# Shaping a minibinder for methylmalonyl-CoA epimerase

This site on bacterial methylmalonyl-CoA epimerase poses a problem of mixed chemistry. Its strands place charged side chains beside aromatic and aliphatic ones, while a neighbouring tail rich in proline, glycine and alanine offers small nonpolar surfaces and exposed backbone. A helical minibinder of 94 residues has to fit against both.

Target sequence: MKVKRIEHVAIAVKSMAKAREIFEHKLGLTFEYEEHLPQYNTKLAMFPVGESYIELLESDRADTETSKWIAENGEGLFHICLEVEDIEAALAELKAKGIKLVDEKPRLGHANSRIAFLDPQSTNNVVIELVELPPGAEGHAAAR

Starting binder: SEYDEIKGELEAAEAFIRRFAALFLRDPERYKELAAEFAAASGLSEDDVHFVLMGHINLFRLSPERKEEHRRFLVENRDRVRPLLAKLREIFGN

Backbone model:
């Protein structure tokens, strides 16, 4: 398994509007896009920083992963997402190395990606997401 | 315009494009096989097949420069994009 980059750092927030006032307008991060993920009842906003995104996550339902995390921890740093070449191979390798998985199989993520979460007990209490992006979603920058 | 025509054809095929896109999660080997078939049917490279199809359904994520690249690519290659869409309809259209 090879980690290609940190794809995003996720920040759980109660109000997208209030958070964007801080991150976009006061800190000066460039807004790139928002995406609504109806399968998770969650809205995200992506701000590119170098090779990575800052990802703001807002949910308006109490029973989502994001809302439960906020209820227990407050607003703040939620997880780090690592981009891998082949997520099924990565999960199999990590499992063979004794890493516990929250998601045994990939599920639908942002930008039609495949994602899976690791168990933070195996990773020093850091919530880690893996992502495999589909070809062509971001790969057409090369050779044009 | 030429762009309005080819964009309209992509919009008309969008349900089939999304069925293809869904294979990335559900059957990634089939996804790879179909990308190669689309390239063969159209004369586009596999990378260009992905750019046409994924660029369309993810257009909102593209920078203004990349949106313009996508627009120009569709116009300049519409004679290859049309066979691509025809093959897509053949595979997913029933």
């Amino acid at each position: 398994m090879k980690v290609k980059r940190i794809e995003h750092v996720a920040i759980a927030v109660k109000s997208m509007a209030k958070a964007r006032e801080i991150f976009e307008h006061k800190l000066g991060l460039t807004f790139e896009y928002e995406e609504h993920l109806p399968q998770y009842n969650t809205k995200l906003a992506m701000f590119p920083v170098g090779e990575s995104y800052i990802e703001l996550l807002e949910s308006d339902r109490a029973d989502t992963e994001t809302s439960k995390w906020i209820a227990e921890n407050g607003e703040g740093l939620f997880h780090i997402c690592l981009e891998v070449e082949d997520i099924e191979a990565a999960l199999a390798e990590l499992k063979a190395k004794g890493i516990k998985l929250v998601d045994e199989k990939p599920r639908l993520g942002h930008a039609n990606s495949r994602i899976a979460f690791l168990d933070p007990q195996s990773t020093n209490n850091v919530v880690i997401e893996l992502v495999e992006l589909p070809p062509g979603a971001e790969g057409h920058a090369a050779a044009r | 315009s030429e762009y309005d025509e080819i964009k309209g054809e992509l919009e008309a095929a969008e349900a089939f494009i999304r069925r293809f896109a869904a294979l990335f999660l559900r059957d990634p080997e089939r996804y790879k096989e179909l990308a190669a078939e689309f390239a063969a049917a159209s004369g586009l490279s596999e990378d260009d097949v992905h750019f046409v199809l994924m660029g369309h359904i993810n257009l909102f994520r593209l920078s203004p420069e990349r949106k313009e690249e996508h627009r120009r690519f569709l116009v300049e290659n519409r004679d290859r994009v049309r066979p691509l869409l025809a093959k897509l309809r053949e595979i997913f259209g029933n």

All structures and outcomes here are computed predictions, and none is a laboratory measurement. Each round makes one or more substitutions in the reference, meaning the best design so far, and is judged against it. Target residues are identified as such, and all others belong to the binder.

## Helices 1 and 2 beside the target's Arg114

Is the binder worse after P28D, which replaces a helix 2 proline resting on the target's Arg114? Yes, it is predicted to bind worse, and Pro28 stays. No reliable bound arrangement emerges. Aspartate might seem a natural partner for arginine, but this spot may prefer nonpolar contact with the arginine's side chain.

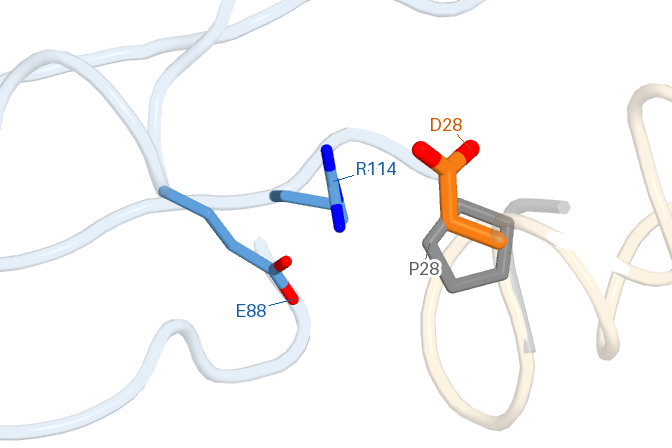
P28D is shown with the old side chain in gray, the new one in orange, and the target's Glu88 and Arg114 in blue. Dashes in these pictures mark polar contacts in a single prediction; the description keeps to bonds found in a majority of the models.

Phe24 on helix 1 lies against the target's Arg114, Glu132, Leu133, Pro134 and Pro135, while Phe60 on helix 3 meets the target's Tyr33 and Glu35. With F24E and F60M, is binding tightened or loosened? Greatly loosened, according to the prediction, so neither is kept. The variant finds no convincing placement. Putting a charge where a ring was closely packed is a plausible cause, although the methionine's effect cannot be separated out.

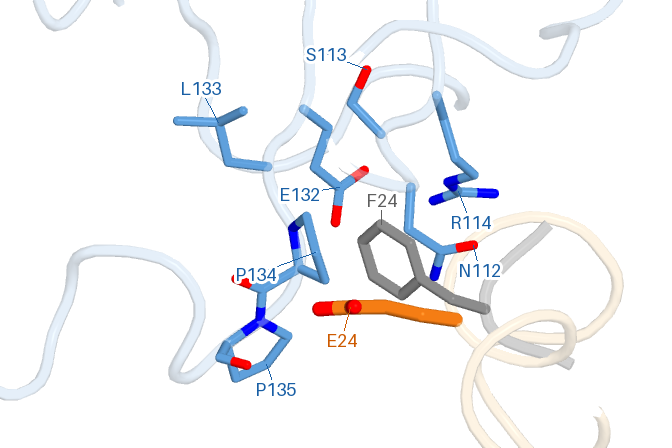
F24E, overlaid on the earlier design's pose, is shown with the target's Arg114 and Glu132 through Pro135.

Suppose L25A shortens the helix 1 leucine that touches the target's Pro106, Arg107, Leu108 and Arg114. What happens to binding? It is predicted to improve, and this design becomes the reference. Ala25 still reaches the target's Leu108 and Arg114. Phe24 gains the target's Ser113, Met54 gains its Pro134, and Asn58 forms a hydrogen bond to its Ala111 backbone, though Ala21 loses a backbone hydrogen bond with its Asn112. The smaller side chain probably lets the helices settle into a better fit.

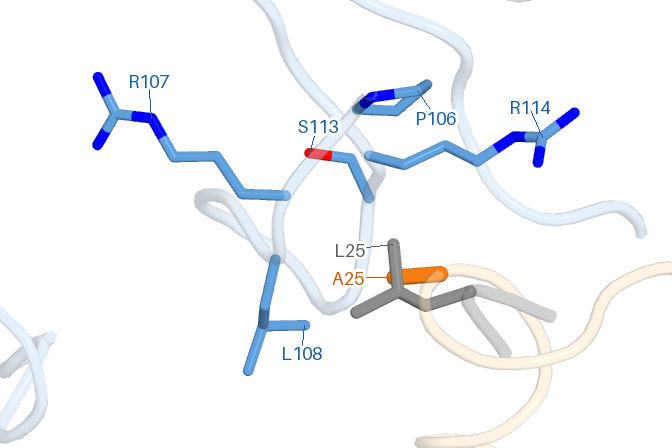
L25A is shown with the target's Pro106, Arg107, Leu108, Ser113 and Arg114.

## The target's Tyr33 and proline patches

Phe60 leans on the target's Tyr33. Arg61 hydrogen-bonds to that tyrosine, lies against it and the target's Tyr53 and Ala111, and forms a salt bridge with the target's Glu7 despite the like charge of its Arg5 nearby. Is the binder worse after F60A and R61A? Yes, predicted binding is far worse, and the reference stands. No dependable complex remains, presumably because methyl groups cannot replace this network of packing and polar bonds. Each residue's share is unknown.

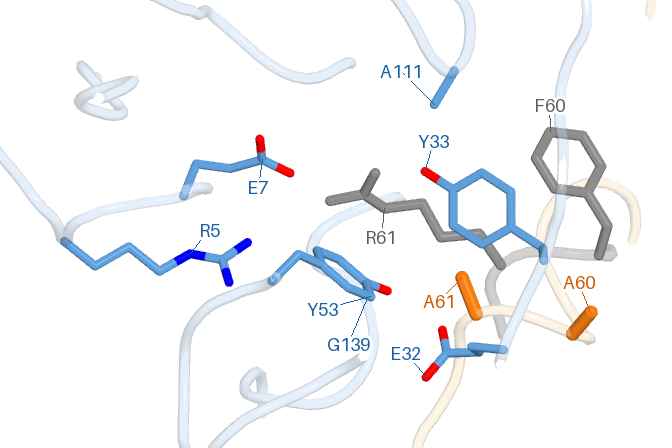
F60A and R61A are shown with the target's Arg5, Glu7, Tyr33, Tyr53 and Ala111.

F24Y adds a hydroxyl to the ring beside the target's Pro134 and Pro135, Y31K replaces a tyrosine touching that same Pro135, and R61S shortens the arginine paired with the target's Glu7. Is binding tightened or loosened? Sharply loosened in the model, and all three are dropped. The binder's position becomes uncertain. Serine lacks arginine's reach and charge, and a buried hydroxyl needs a partner, so several causes are possible.

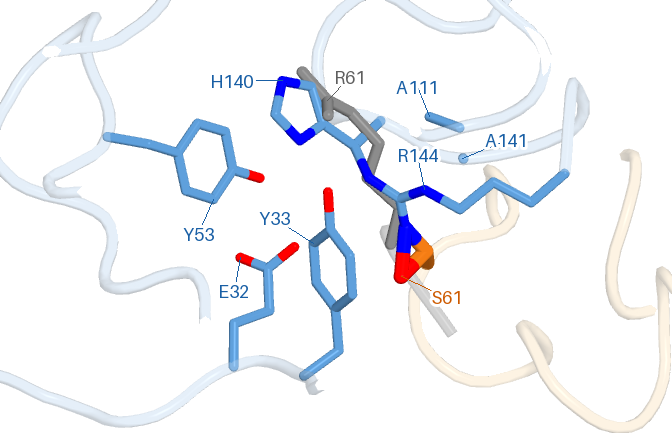
R61S is shown with the target's Glu32, Tyr33, Tyr53 and Ala111.

Suppose F24K alone replaces the ring nestled between the target's Ser113 and Arg114 and its Glu132 through Pro135. What happens to binding? It is expected to weaken severely, so Phe24 stays. Again there is no trustworthy pose, and here a single substitution is responsible. This patch seems to need a broad nonpolar face, which fits the earlier variants carrying glutamate or tyrosine.

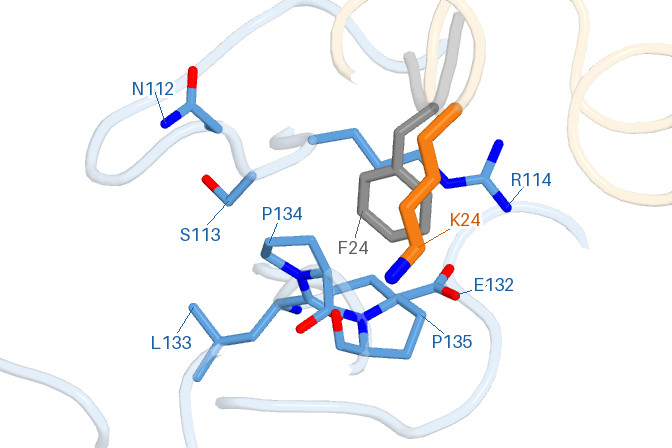
F24K, overlaid on the earlier design's pose, is shown with the target's Ser113, Arg114 and Glu132 through Pro135.

Pro28 touches the target's Arg114, while on helix 3 His50 rests on the target's Pro135 and Ile57 grazes its Asn112. Is the binder worse after P28L, H50N and I57A? No, it is predicted to bind better, and all three enter the reference. Each new residue keeps its predecessor's partner. Met54 gains the target's Asn112 and Ser63 its His140, while Tyr31 eases off its Pro135 and Arg61 off its Tyr53. A small repositioning may explain the gain, but no single substitution can claim it.

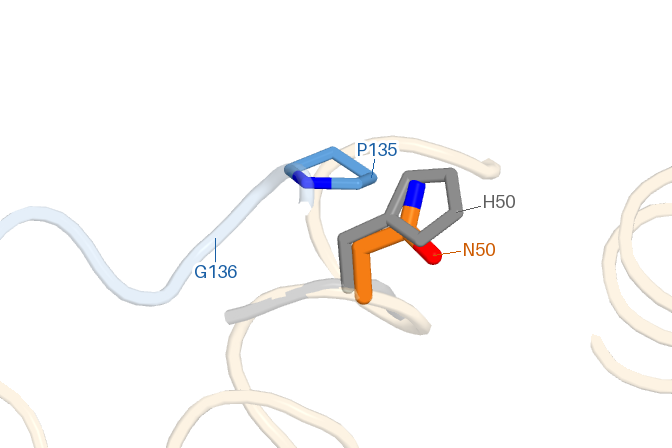
H50N is shown with the target's Pro135 and Gly136.

Ala25 now meets the target's Leu108, Tyr31 only brushes its Pro135, and Phe60 covers its Tyr33 and Glu35. With A25S, Y31A and F60L, is binding tightened or loosened? Much loosened, by the look of the prediction, and the reference is unchanged. No clear binding mode survives. Losing aromatic surface while making a nonpolar contact more polar could harm the interface, the binder's own fold or both.

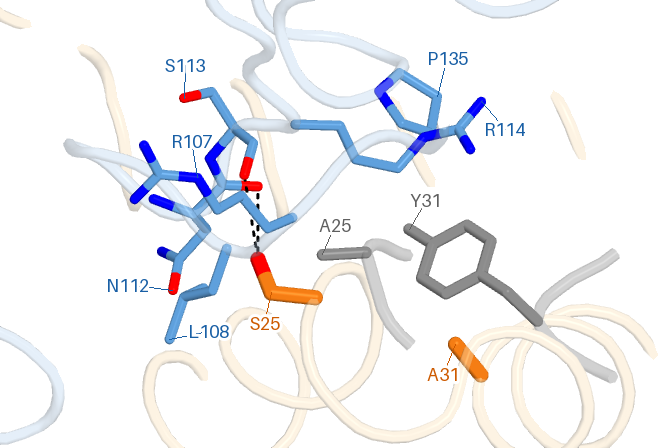
A25S and Y31A are shown with the target's Leu108, Arg114 and Pro135.

## The rim of the interface

Suppose L59E puts a charge on helix 3, at a position with no lasting target contact. What happens to binding? It is predicted to improve, and Glu59 is carried forward. The glutamate also stays clear of the target. Arg61 trades packing on the target's Ala111 for its Tyr53, and Phe60 loses its contact with the target's Glu35. These shifts do not readily explain the gain.

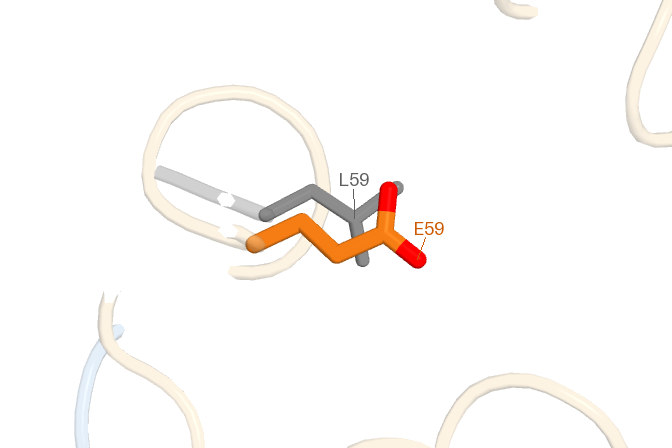
L59E is shown with no target residue close enough to be drawn.

Is the binder worse after R26F, which replaces a helix 1 arginine that has no regular partner on the target? No, modelled binding is about the same, and the reference keeps Arg26. The new ring does settle on the target's Leu108, which suggests that an added nonpolar contact need not bring a net benefit.

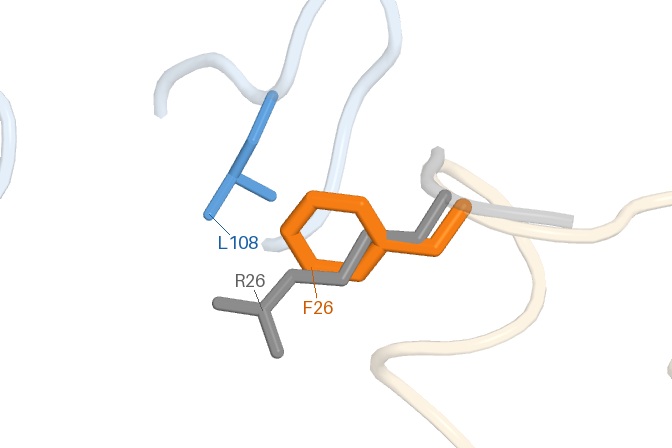
R26F is shown with the target's Leu108.

Phe51 on helix 3 only skims the target's Gly136. With F51N, is binding tightened or loosened? Loosened, the prediction says, so Phe51 stays. Asn51 skims the same glycine, but Arg61 loses its salt bridge to the target's Glu7 and moves away from the target's Arg5, and Asn58 leaves the target's Ala137. Phe60 regains the target's Glu35 and Arg61 the target's Ala111, apparently without compensating. The ring may help position helix 3.

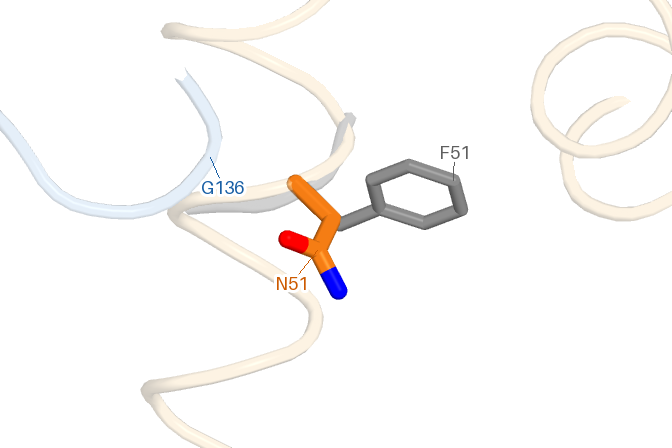
F51N is shown with the target's Gly136.

Suppose F51E replaces that same ring, with its light touch on the target's Gly136. What happens to binding? It is predicted to weaken greatly, and the substitution is discarded. Glu51 holds no steady contact, and Arg61 shifts from the target's Tyr53 and Arg5 toward its Ala111. As with asparagine, losing the ring seems to disturb distant contacts, and a negative charge may add to the cost.

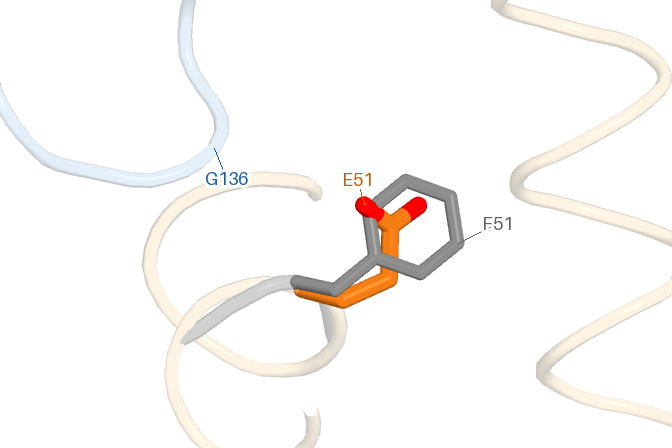
F51E is shown with the target's Gly136.

Ala22 on helix 1 brushes the target's Asn112, and Ala35 on helix 2 makes no consistent target contact. Is the binder worse after A22K and A35V? No, it is computed to bind better, and both join the reference. Lys22 still only brushes that asparagine and Val35 gains no partner, so the contacts leave this improvement unexplained.

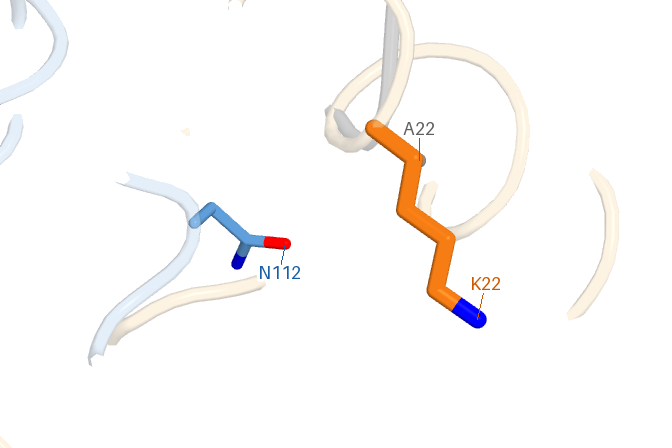
A22K is shown with the target's Asn112.

## Helix 3 and its neighbours

In this reference, Leu28 just reaches the target's Arg114, and Phe60 sits on the target's Tyr33 and Ala111. With L28F and F60L, is binding tightened or loosened? Loosened in the model, and neither is retained. Phe28 presses more fully on the target's Arg114 and Phe24 gains the target's Ser113, but Leu60 keeps only the tyrosine contact. Reduced coverage at position 60 may outweigh those gains, though the substitutions are not tested apart.

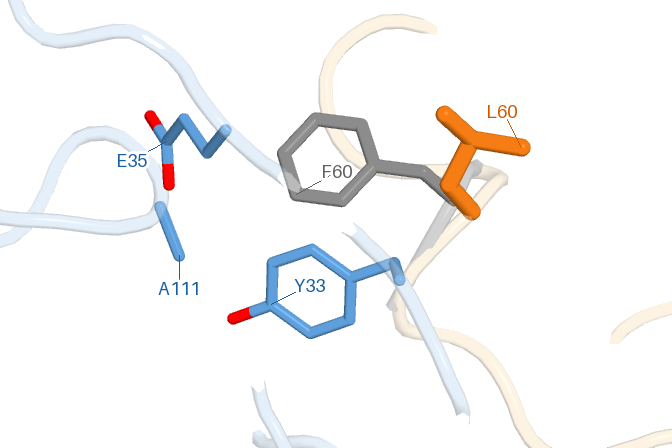
F60L is shown with the target's Tyr33, Glu35 and Ala111.

Phe51 and Ala57 lightly touch the target's Gly136 and Asn112 respectively, and Leu62, in the loop after helix 3, rests on the target's Ala137. What happens if F51L, A57E and L62F are introduced? Binding is expected to weaken greatly, and the reference holds. The light touches persist, and Phe62 spans the target's Ala137 and Glu138. However, Asn58 loses its hydrogen bonds to the target's Ala111 backbone and Asn112, and Phe60 leaves that alanine. Together the changes may unseat helix 3.

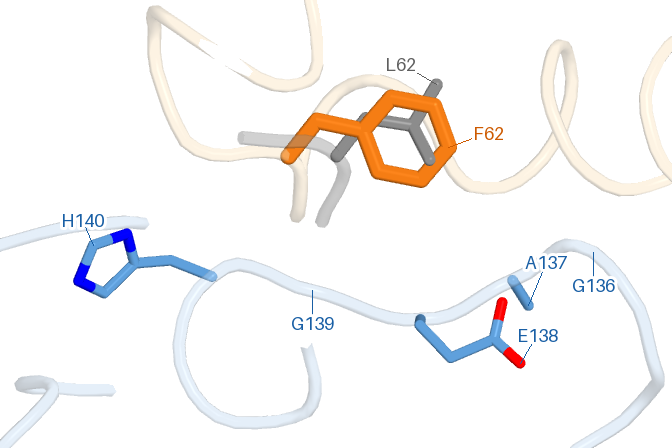
L62F is shown with the target's Gly136 through His140.

Is the binder worse after N50I and L62F, which replace residues lying on the target's Pro135 and Ala137 respectively? Yes, it is predicted to bind far worse, and both are set aside. Ile50 keeps the proline contact, Phe62 merely grazes the target's Gly136, and Phe60 again loses the target's Ala111. Both variants with Phe62 fare badly, so its bulk is a suspect, but it never appears alone.

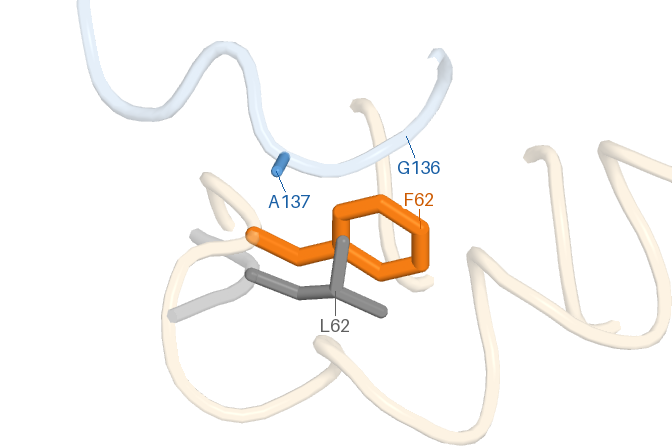
L62F is shown with the target's Gly136 and Ala137.

Ala21 and Leu28 make glancing contact with the target's Asn112 and Arg114 respectively. Asn58 hydrogen-bonds to the target's Ala111 backbone and Asn112, and lies against its Ala111 and Ala137. With A21Y, L28E and N58D, is binding tightened or loosened? Drastically loosened, as modelled, and none is kept. No credible pose results. Aspartate lacks asparagine's side-chain hydrogen bond donor, tyrosine may crowd position 21, and an acid at position 28 recalls P28D, so any of them could contribute.

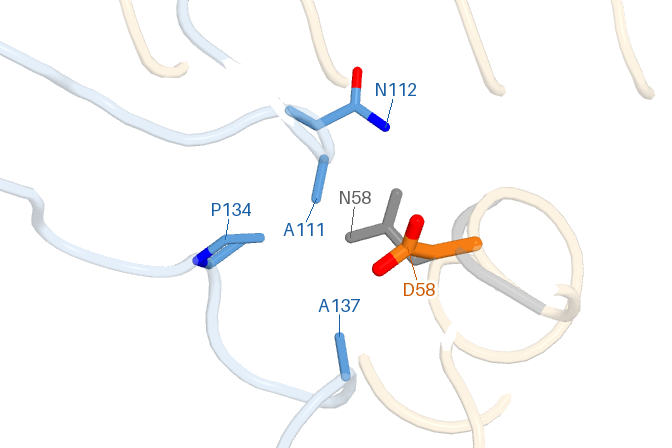
N58D, overlaid on the earlier design's pose, is shown with the target's Ala111, Asn112, Pro134 and Ala137.

## Along the target's C-terminal tail

Arg26 now skims the target's Leu108. On helix 4, Arg66 grazes the target's Gly136, and Asp79 has no stable target contact. What happens if R26L, R66E and D79E are introduced? Binding is predicted to improve, and the variant becomes the reference. Glu66 settles against the target's Gly139, Leu26 keeps the faint leucine contact, Glu79 stays unengaged, and Leu62 releases the target's Ala137. A better fit to the tail or the more negative overall charge might help, but the credit cannot be divided.

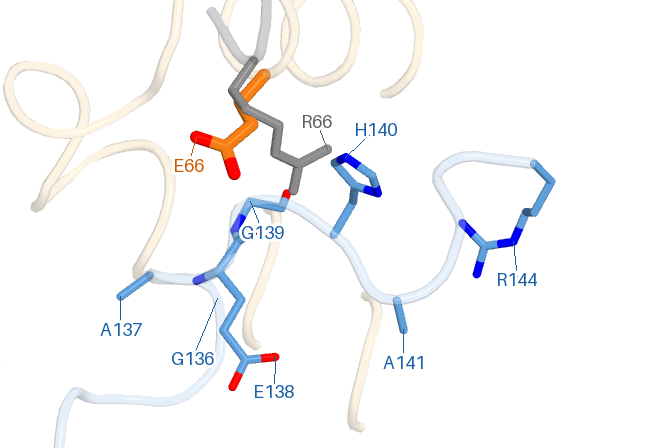
R66E is shown with the target's Gly136 through Ala141 and Arg144.

Phe51 now lies against the target's Gly139 and His140. Is the binder worse after F51K? Yes, predicted binding is worse, and Phe51 stays. Lys51 gives up both contacts and only brushes the target's Gly136. Since neutral polar, acidic and basic replacements all lose ground, the ring's shape and nonpolar surface are probably what matter.

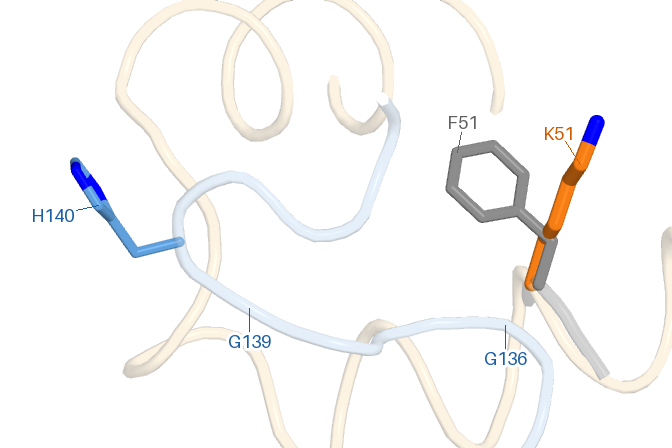
F51K is shown with the target's Gly136, Gly139 and His140.

## The whole interface

The best design overall is the one made with R26L, R66E and D79E, which also carries A22K, L25A, P28L, A35V, H50N, I57A and L59E. It is predicted to bind far better than the starting binder, and its interface is modelled with confidence.

Final binder: SEYDEIKGELEAAEAFIRRFAKLFALDLERYKELVAEFAAASGLSEDDVNFVLMGHANEFRLSPEEKEEHRRFLVENRERVRPLLAKLREIFGN

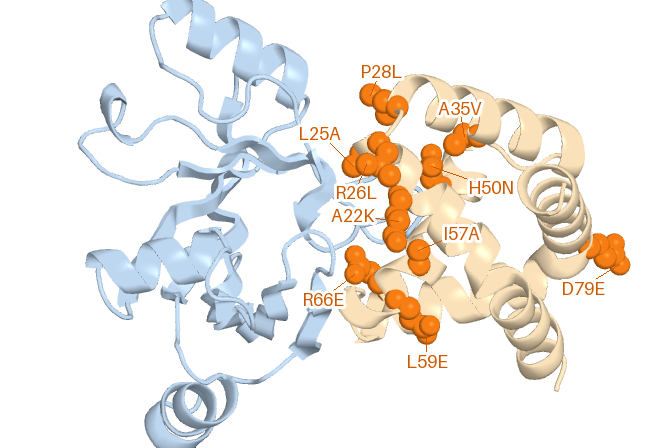
The final complex is shown with the target in pale blue, the binder in pale orange, and side chains that differ from the start as orange spheres.

On helix 1, the predictions favor phenylalanine at position 24, set against the target's Arg114 and Glu132 through Pro135. Beside it they favor a small nonpolar residue, Ala25, facing the target's Leu108 and Arg114. Single substitutions support both choices.

On helix 3, they favor a ring at position 51, along the target's Gly139 and His140, with Asn50 and Met54 meeting the target's Pro135 and Pro134. They also favor keeping the amide of Asn58 for hydrogen bonds to the target's Ala111 and Asn112, the ring of Phe60 on its Tyr33, and the long, positive Arg61 reaching its Glu7, Tyr33 and Tyr53. The case for these last three rests on their contacts and on combined substitutions.

The predictions argue against charge at position 24, acids at position 28, and polar or charged residues at position 51. More tentatively, they discourage a bulky ring at position 62. Charge is better accommodated around the edges, as with Lys22, Glu59 and Glu66, leaving the aromatic packing and the hydrogen bonds intact.